The target was HxsD, a His-Xaa-Ser system protein from Burkholderiales: MTVTTLKFDAAIYSVLAIEKGCYRLSDVLSSVIAKDGNDFLVEITFLGKGKTTEGMDATLARLKNEILDQNLREKIKVETAATRNLILAYAFSRTGLISNDSAKVHE

The starting binder was a nanobody of 122 residues: QVQLQESGGGSVQAGGSLKLSCAASGRTSGIRSMGWFRQAPGQDREFVATIIEDYEMKYADSVKGRFTISRDNAKNTGYLQMNSLKPEDTAVYYCAAGLGDAGDSEGEYDYWGQGTQVTVSS

Modelled complex:
């Protein structure tokens, strides 16, 4: 019997993204996450259908993809927040100017 | 092709530590997996550990918590840190390399080293 551990660079991946990925797959795995230096180590215990050889490989592939997706979603939120805040600030500024001109919203 | 050379074997008393190295030479850019197997006299060769790229590691239950596999891709070298060694760990240790994601089956590996002896005395 073998024990599987995944390593994620803590400078690239957040623990939150890893936790969300593992949670999404909690029907087929459980995990223990530890930080070791500049890395997160994720020890995987396969459950149910995930225990077969094909199931373990499929579950690991799903987990890696889900963690990548969650981490990307977090980066997109951070990167777009400033742009979104600038867009809202600009819109609020125009609404302030447009409040001299405020009836257009209802038209 | 690829040639693998093990080093770091030797004799140590129970409870001691050794670090094995596996240096890959030749066309090493296609190596995805590096693994370690061992064979004691009169026994079948058994899986010890493997690392796929630098981020997915698998260990035999018998070595979990005592052995740590790693690799340095810039040096094309894999490592097996062996702590809390027991007489049962006495074996010839073989490094293996796979062009794909290789796990605990010998057939998944494309290249093999010649082995290094590890002897753990009580």
């Amino acid at each position: 019997m073998t024990v599987t551990t995944l390593k994620f660079d803590a400078a690239i991946y957040s623990v939150l993204a890893i936790e969300k990925g593992c949670y999404r797959l909690s029907d087929v795995l459980s995990s223990v996450i530890a930080k070791d230096g500049n890395d997160f180590l994720v020890e995987i215990t396969f459950l149910g259908k995930g225990k077969t050889t094909e199931g373990m490989d499929a579950t690991l592939a799903r987990l890696k993809n889900e963690i990548l997706d969650q981490n990307l979603r977090e980066k997109i939120k951070v990167e777009t927040a400033a742009t979104r805040n600038l867009i809202l600030a600009y819109a609020f500024s125009r609404t302030g100017l447009i409040s001299n001109d405020s009836a257009k919203v209802h038209e | 092709q690829v040639q693998l050379q093990e080093s770091g074997g030797g004799s140590v008393q129970a409870g001691g530590s050794l670090k094995l190295s596996c240096a890959a030479s030749g066309r090493t850019s296609g190596i995805r997996s590096m693994g370690w197997f061992r064979q004691a006299p009169g026994q079948d060769r058994e899986f010890v550990a493997t690392i796929i790229e630098d981020y997915e590691m698998k260990y035999a239950d018998s070595v979990k918590g005592r052995f740590t596999i790693s690799r340095d891709n810039a040096k094309n070298t894999g490592y097996l840190q062996m702590n809390s060694l027991k007489p049962e760990d006495t074996a010839v240790y073989y490094c293996a390399a796979g062009l794909g994601d290789a796990g605990d089956s010998e057939g998944e590996y494309d290249y093999w080293g010649q082995g290094t002896q590890v002897t753990v005395s009580s």

The site comprised the target's N-terminal strand, Thr2 to Phe8, with Leu41 and Glu43 on another strand and Asp57, Leu60 and Lys64 on a helix. Numbering is sequential along each chain and follows no antibody scheme. All structures were computer models, and the effects on binding were predicted from them, not measured.

The binder's CDR2 ran alongside the N-terminal strand, as in a beta sheet. Binder Tyr55, Met57 and Tyr59 made backbone hydrogen bonds with target Lys7, Thr5 and Val3, and framework Asp61 continued the pairing at target Met1. Binder Phe47 and Asp104 rested against target Thr2. Salt bridges joined binder Glu56 to target Lys64, and the binder's own Lys64 to target Glu43. Each variant was compared with the parent sequence, meaning the best design up to that point.

Swapped into the parent sequence, Y55F+E56T impaired predicted binding. Binder Tyr55 had lain against target Lys7, while Glu56 had touched target Leu6 and paired with target Lys64. The changes removed a ring hydroxyl and a negative charge together, and the variant could not be placed reliably, so neither could be singled out.

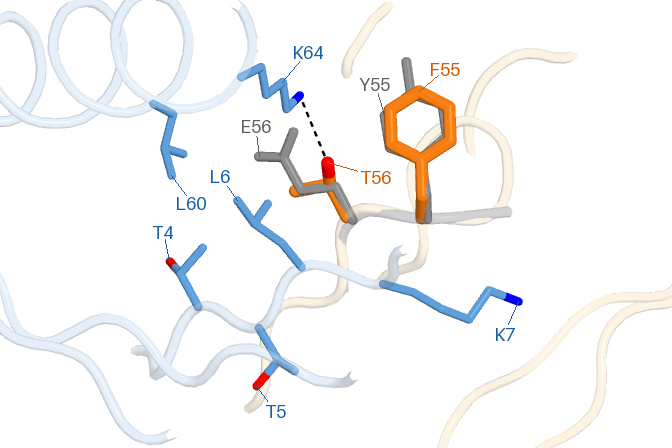
Y55F+E56T near target Leu6, Lys7 and Lys64, with old side chains in gray, new ones in orange and target residues in blue. Only one of the repeated predictions is pictured each time, with dashes for its possible hydrogen bonds; the discussion ignores those that don't recur across predictions.

For D101N, the prediction was little or no effect on binding. This CDR3 position had no stable contact with the target as either an acid or an amide. Elsewhere, binder Lys58 lost its packing against target Thr4, with no evident net cost. The parent sequence was kept.

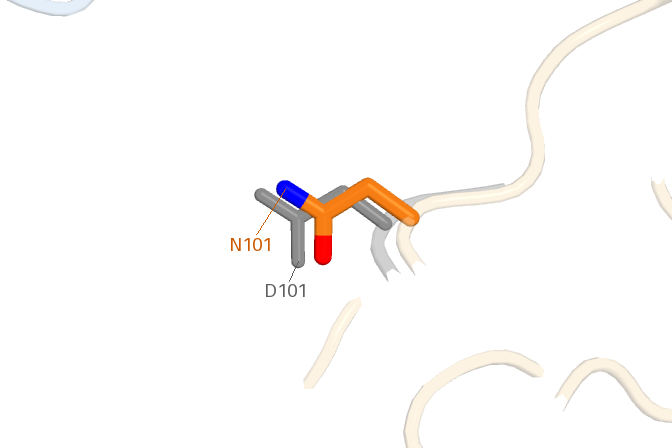
D101N, with no target residue near enough to be drawn.

Applied to this binder, Y59T was predicted to be beneficial. Both residues made the same backbone hydrogen bond with target Val3, so the contacts did not explain the gain. The pairing evidently needed no aromatic ring here. Thr59 was carried forward.

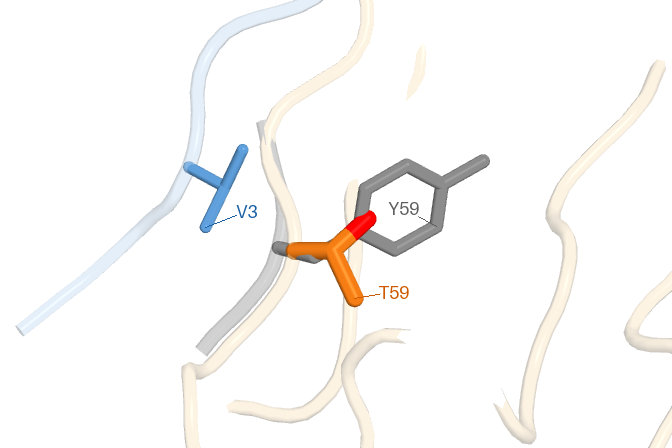
Y59T beside target Val3.

The Y55W+E56I variant was evaluated, and the computed verdict was favorable. Binder Trp55 kept the backbone bond to target Lys7 and laid its larger ring against target Leu6, Phe8 and Lys64. Ile56 gave up the salt bridge but stayed on target Leu6. Nonpolar coverage between strand and helix probably outweighed the lost charge pair, though the credit belonged to the changes jointly. Both entered the parent sequence.

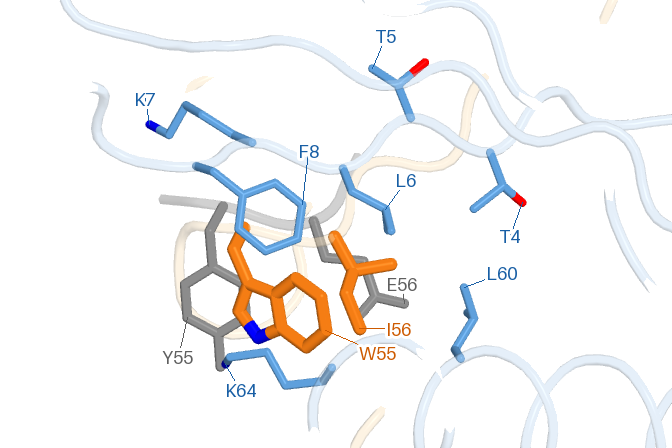
Y55W+E56I with target Leu6, Lys7, Phe8, Leu60 and Lys64.

With T59Q, the complex was expected to form about as readily as before. Glutamine preserved the backbone bond to target Val3, suggesting that threonine's branched shape was not essential at this position. Thr59 stayed.

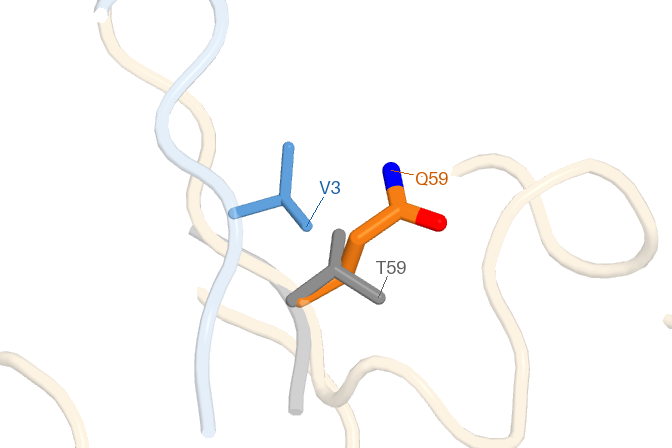
T59Q beside target Val3.

Set against the parent sequence, M57E+K58L was far inferior in modelled binding. Binder Met57 had packed against target Thr5 and Lys7, whereas Lys58 had only grazed target Val3, Thr4 and Asp57. The changes put a charge at a nonpolar position and took one from its neighbor, and no dependable pose emerged to show which mattered more.

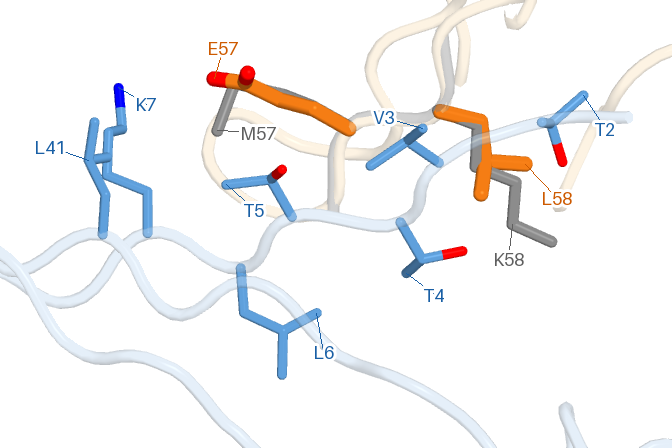
M57E+K58L laid onto the parent's pose, near target Thr4, Thr5, Lys7 and Leu41.

Introduced alone, K58G severely impaired predicted binding, and the model could not settle on a placement. The faint contacts of binder Lys58 hardly accounted for so large a loss. A plausible cause was glycine's flexibility, which could loosen the strand between two residues that paired with the target's backbone.

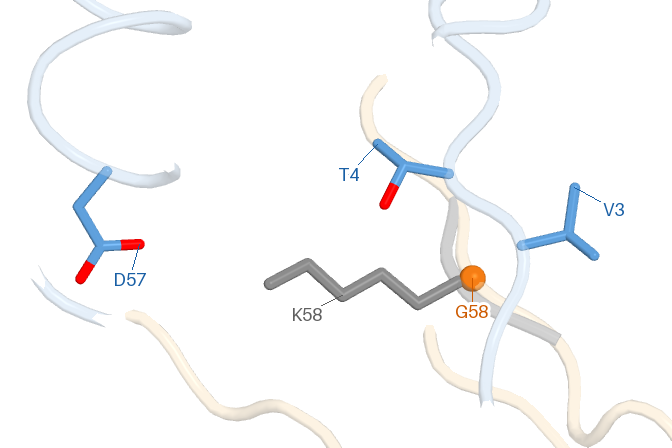
K58G laid onto the parent's pose, near target Val3, Thr4 and Asp57.

For W55F+K58R, the prediction was greatly reduced binding. Binder Phe55 touched the same target residues as tryptophan had, Arg58 packed against and hydrogen-bonded to target Thr4, and binder Asp54 gained a salt bridge to target Lys7. The contacts therefore did not explain the loss. The smaller ring may have filled its space less well, but this variant could not separate the two changes.

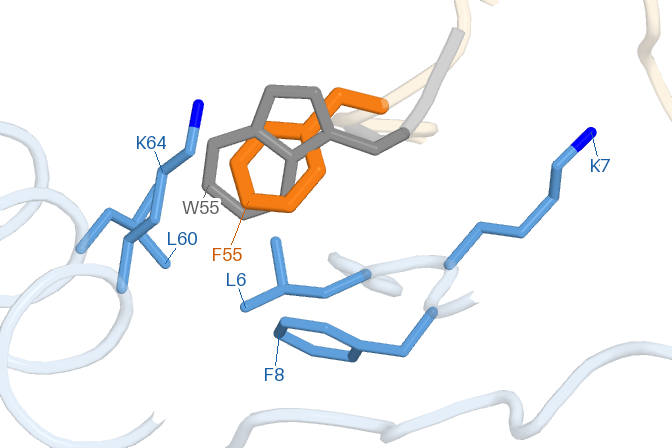
W55F with target Leu6, Lys7, Phe8, Leu60 and Lys64.

Applied to the parent sequence, I56Y+M57A was predicted to be highly detrimental. No trustworthy pose was obtained, leaving only the old contacts to reason from. Tyrosine may have fitted poorly where binder Ile56 had met target Leu6, and alanine may have been too short to replace methionine across target Thr5 and Lys7.

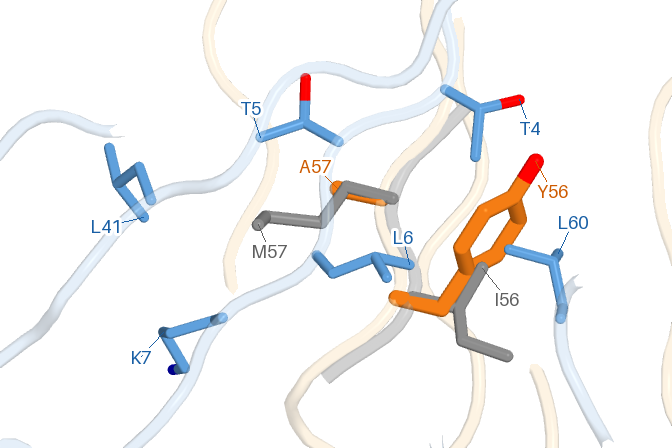
I56Y+M57A laid onto the parent's pose, near target Thr5, Leu6, Lys7 and Leu60.

The computed verdict on I56G+M57T was strongly unfavorable. Glycine removed the side chain that had met target Leu6, and threonine offered less reach than methionine toward target Lys7. Lost packing and a looser strand were both plausible causes, but the variant's placement was too uncertain to confirm either.

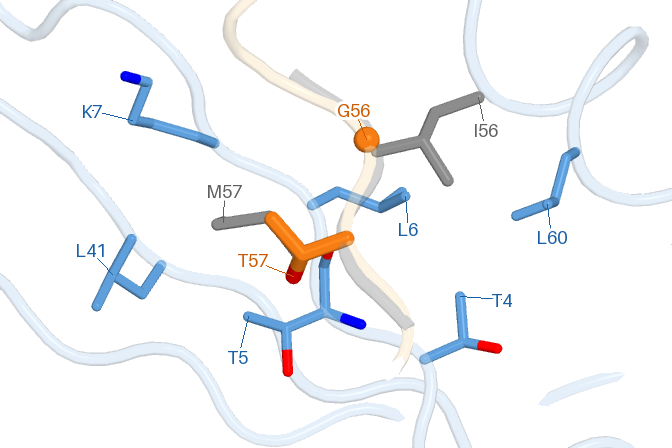
I56G+M57T laid onto the parent's pose, near target Thr5, Leu6, Lys7 and Leu41.

With M57E alone, the complex was expected to form much less readily. Binder Glu57 kept the backbone bond to target Thr5 and made a salt bridge with target Lys7, but methionine's packing on both residues was gone. A carboxylate is costly to take out of water, and the charge pair apparently could not repay that cost and the lost nonpolar contact.

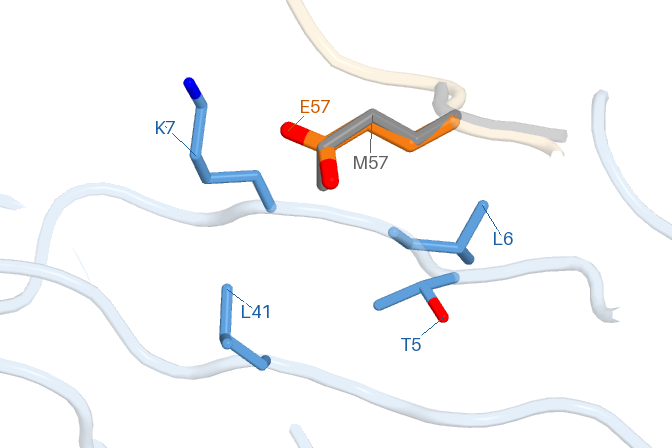
M57E with target Thr5, Leu6, Lys7 and Leu41.

Compared with the parent sequence, W55Y was inferior in modelled binding. Binder Tyr55 retained the backbone bond to target Lys7 and still lay against target Leu6 and Lys64, but no longer reached Phe8. A single ring probably covered this patch less fully than tryptophan's fused pair.

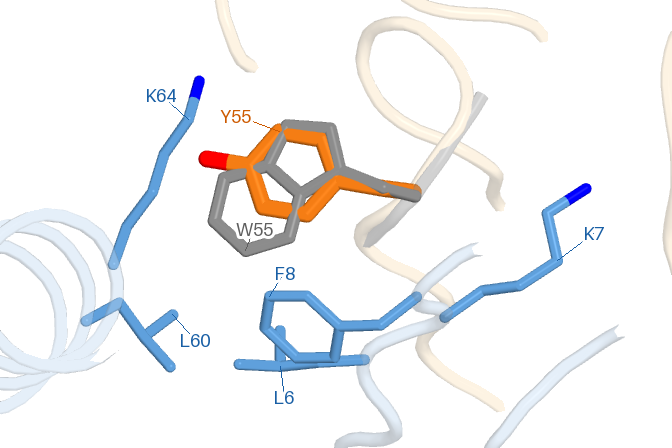
W55Y with target Leu6, Lys7, Phe8 and Lys64.

Swapped into the parent sequence, W55L+K58I weakened predicted binding. Binder Leu55 kept only the backbone bond, giving up the packing on target Leu6, Phe8 and Lys64. Ile58 settled against target Thr2 and Thr4, and binder Asp54 formed a salt bridge with target Lys7. These gains seemed insufficient to replace the large ring, though neither change was tested alone.

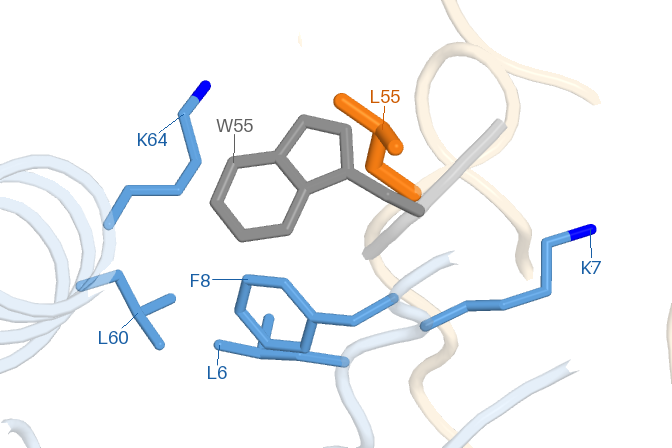
W55L with target Leu6, Lys7, Phe8 and Lys64.

For M57S+K58Q, the prediction was a large drop in binding. Binder Ser57 held the backbone bond to target Thr5 but no longer packed against Thr5 or Lys7, while Gln58 gained packing and a hydrogen bond at target Thr4. As with M57E, intact backbone pairing appeared not to be enough without methionine's side chain, although K58Q may have contributed.

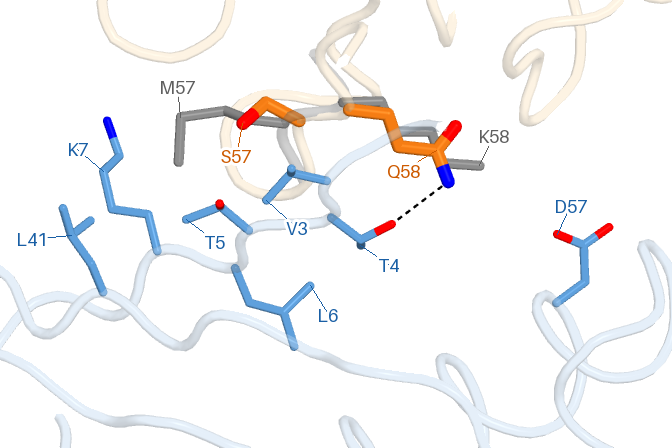
M57S+K58Q with target Thr4, Thr5, Lys7 and Leu41.

Applied to this binder, I56S was predicted to be very harmful to binding. Isoleucine had packed against target Leu6, whereas the small, polar serine only brushed target Thr5 and Leu6. A new contact between binder Lys58 and target Thr2 did not compensate. This single change pointed to a need for nonpolar bulk at position 56.

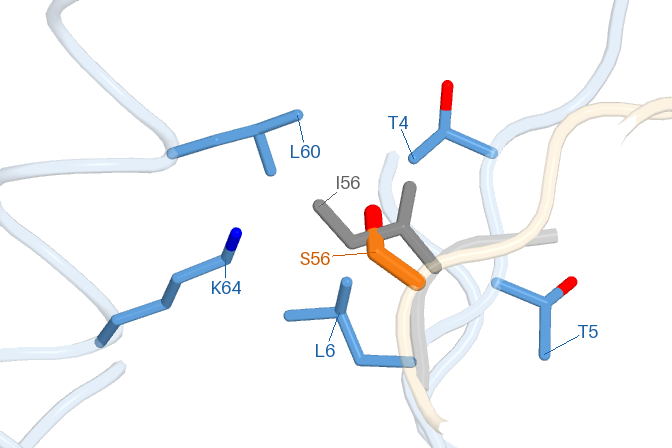
I56S with target Thr5, Leu6, Leu60 and Lys64.

The W55I+T59A variant was evaluated, and the computed verdict was strongly detrimental. Both backbone bonds survived, and binder Asp54 gained a salt bridge to target Lys7. However, Ile55 made none of tryptophan's packing contacts, and neighboring Ile56 came away from target Leu6. Uncovering that patch was the likelier cause, though a cost from Ala59 could not be excluded.

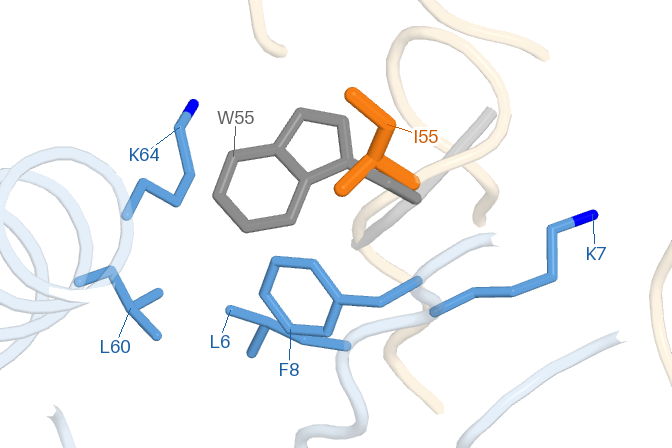
W55I with target Leu6, Lys7, Phe8 and Lys64.

With I56T+D104N, the complex was expected to form far less readily. Binder Thr56 still met target Leu6 and added a hydrogen bond to target Lys64, but Trp55 lost its own packing on Leu6. Binder Asn104 rested on target Thr2 as aspartate had. A polar group at position 56 may have disturbed the nonpolar cluster, although the charge lost at 104 could also have mattered.

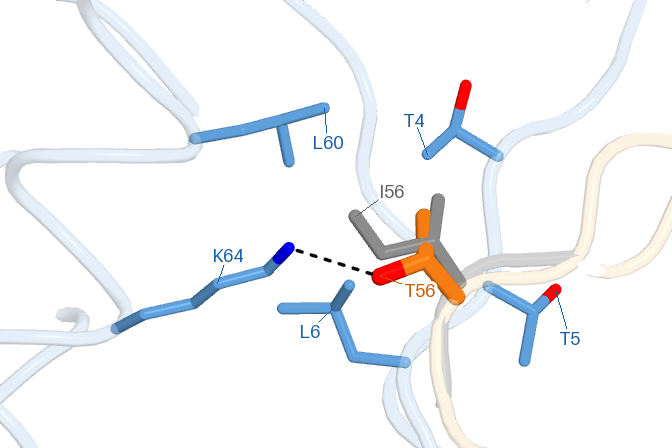
I56T with target Leu6, Leu60 and Lys64.

Set against the parent sequence, D101N+E108D was superior in modelled binding. Binder Asn101 only grazed target Asp57, and position 108 had no stable target contact before or after, so the contacts explained little. Removing a negative charge near target Asp57 might have eased repulsion, but D101N alone had been neutral in the starting binder. The gain could thus have depended on E108D or on the altered CDR2. Both changes were carried forward.

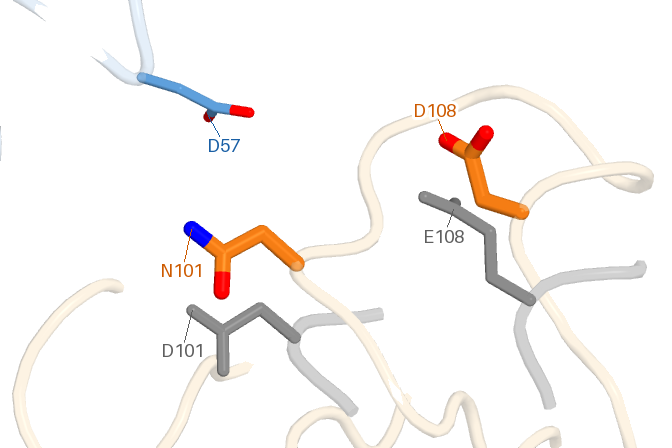
D101N+E108D with target Asp57.

Swapped into this new parent sequence, W55F greatly impaired predicted binding. Binder Phe55 kept the backbone bond and still touched target Leu6, Phe8 and Lys64, and binder Asp54 gained a salt bridge to target Lys7. With no contact missing, the likely difference was how extensively each ring packed. The result also suggested that W55F could have accounted for the earlier loss with W55F+K58R.

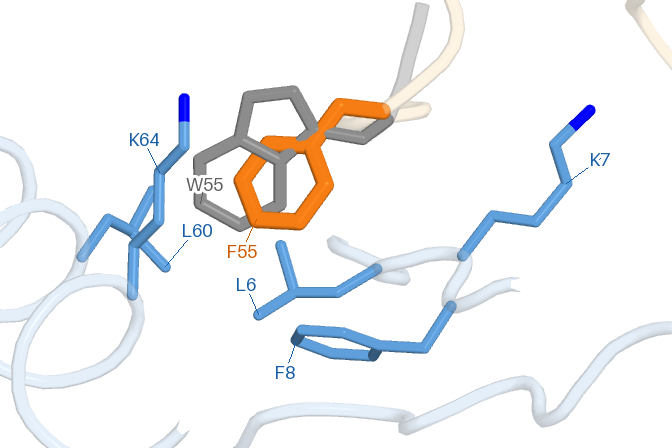
W55F with target Leu6, Lys7, Phe8, Leu60 and Lys64.

The best design overall carried Y55W+E56I+Y59T+D101N+E108D, had a confidently modelled interface, and was predicted to bind far better than the starting binder: QVQLQESGGGSVQAGGSLKLSCAASGRTSGIRSMGWFRQAPGQDREFVATIIEDWIMKTADSVKGRFTISRDNAKNTGYLQMNSLKPEDTAVYYCAAGLGNAGDSEGDYDYWGQGTQVTVSS

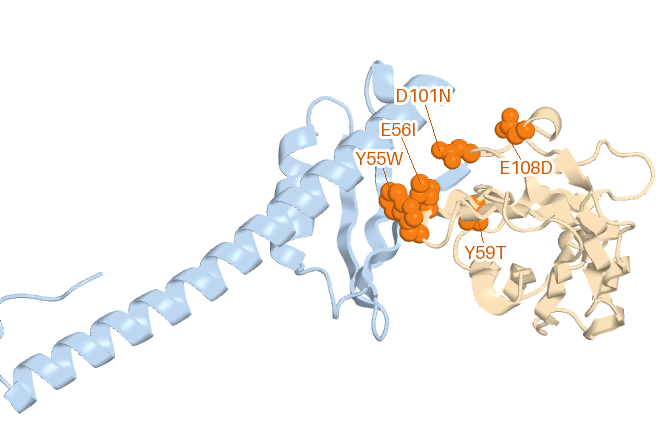
The whole final complex, with the target in pale blue, the binder in pale orange and the side chains that differ from the start as orange spheres.

The predictions favored a binder that paired its backbone with the target's N-terminal strand, through positions 55, 57, 59 and 61, and covered the adjoining surface with nonpolar side chains. Binder positions 55 to 57 carried most of that packing. Tryptophan was preferred at 55, against target Leu6, Phe8 and Lys64. Isoleucine suited 56, where it met target Leu6 and, in the final model, Leu60. Methionine suited 57, lying across target Thr5 and Lys7. At 59, threonine did better than tyrosine, and glutamine did about as well as threonine.

Around this core, the final model retained binder Phe47 and Asp104 on target Thr2, and binder Lys64 against target Val3 and Glu43. Asn101 and Asp108 in CDR3 were favored as a pair, for unclear reasons. Binder Lys58 was best left alone, although only its replacement by glycine was tested singly. The predictions argued against smaller side chains at 55, small or polar ones at 56 and 57, and glycine within the pairing strand. They also argued against trading nonpolar packing for an extra hydrogen bond or salt bridge, which repeatedly failed to make up the difference.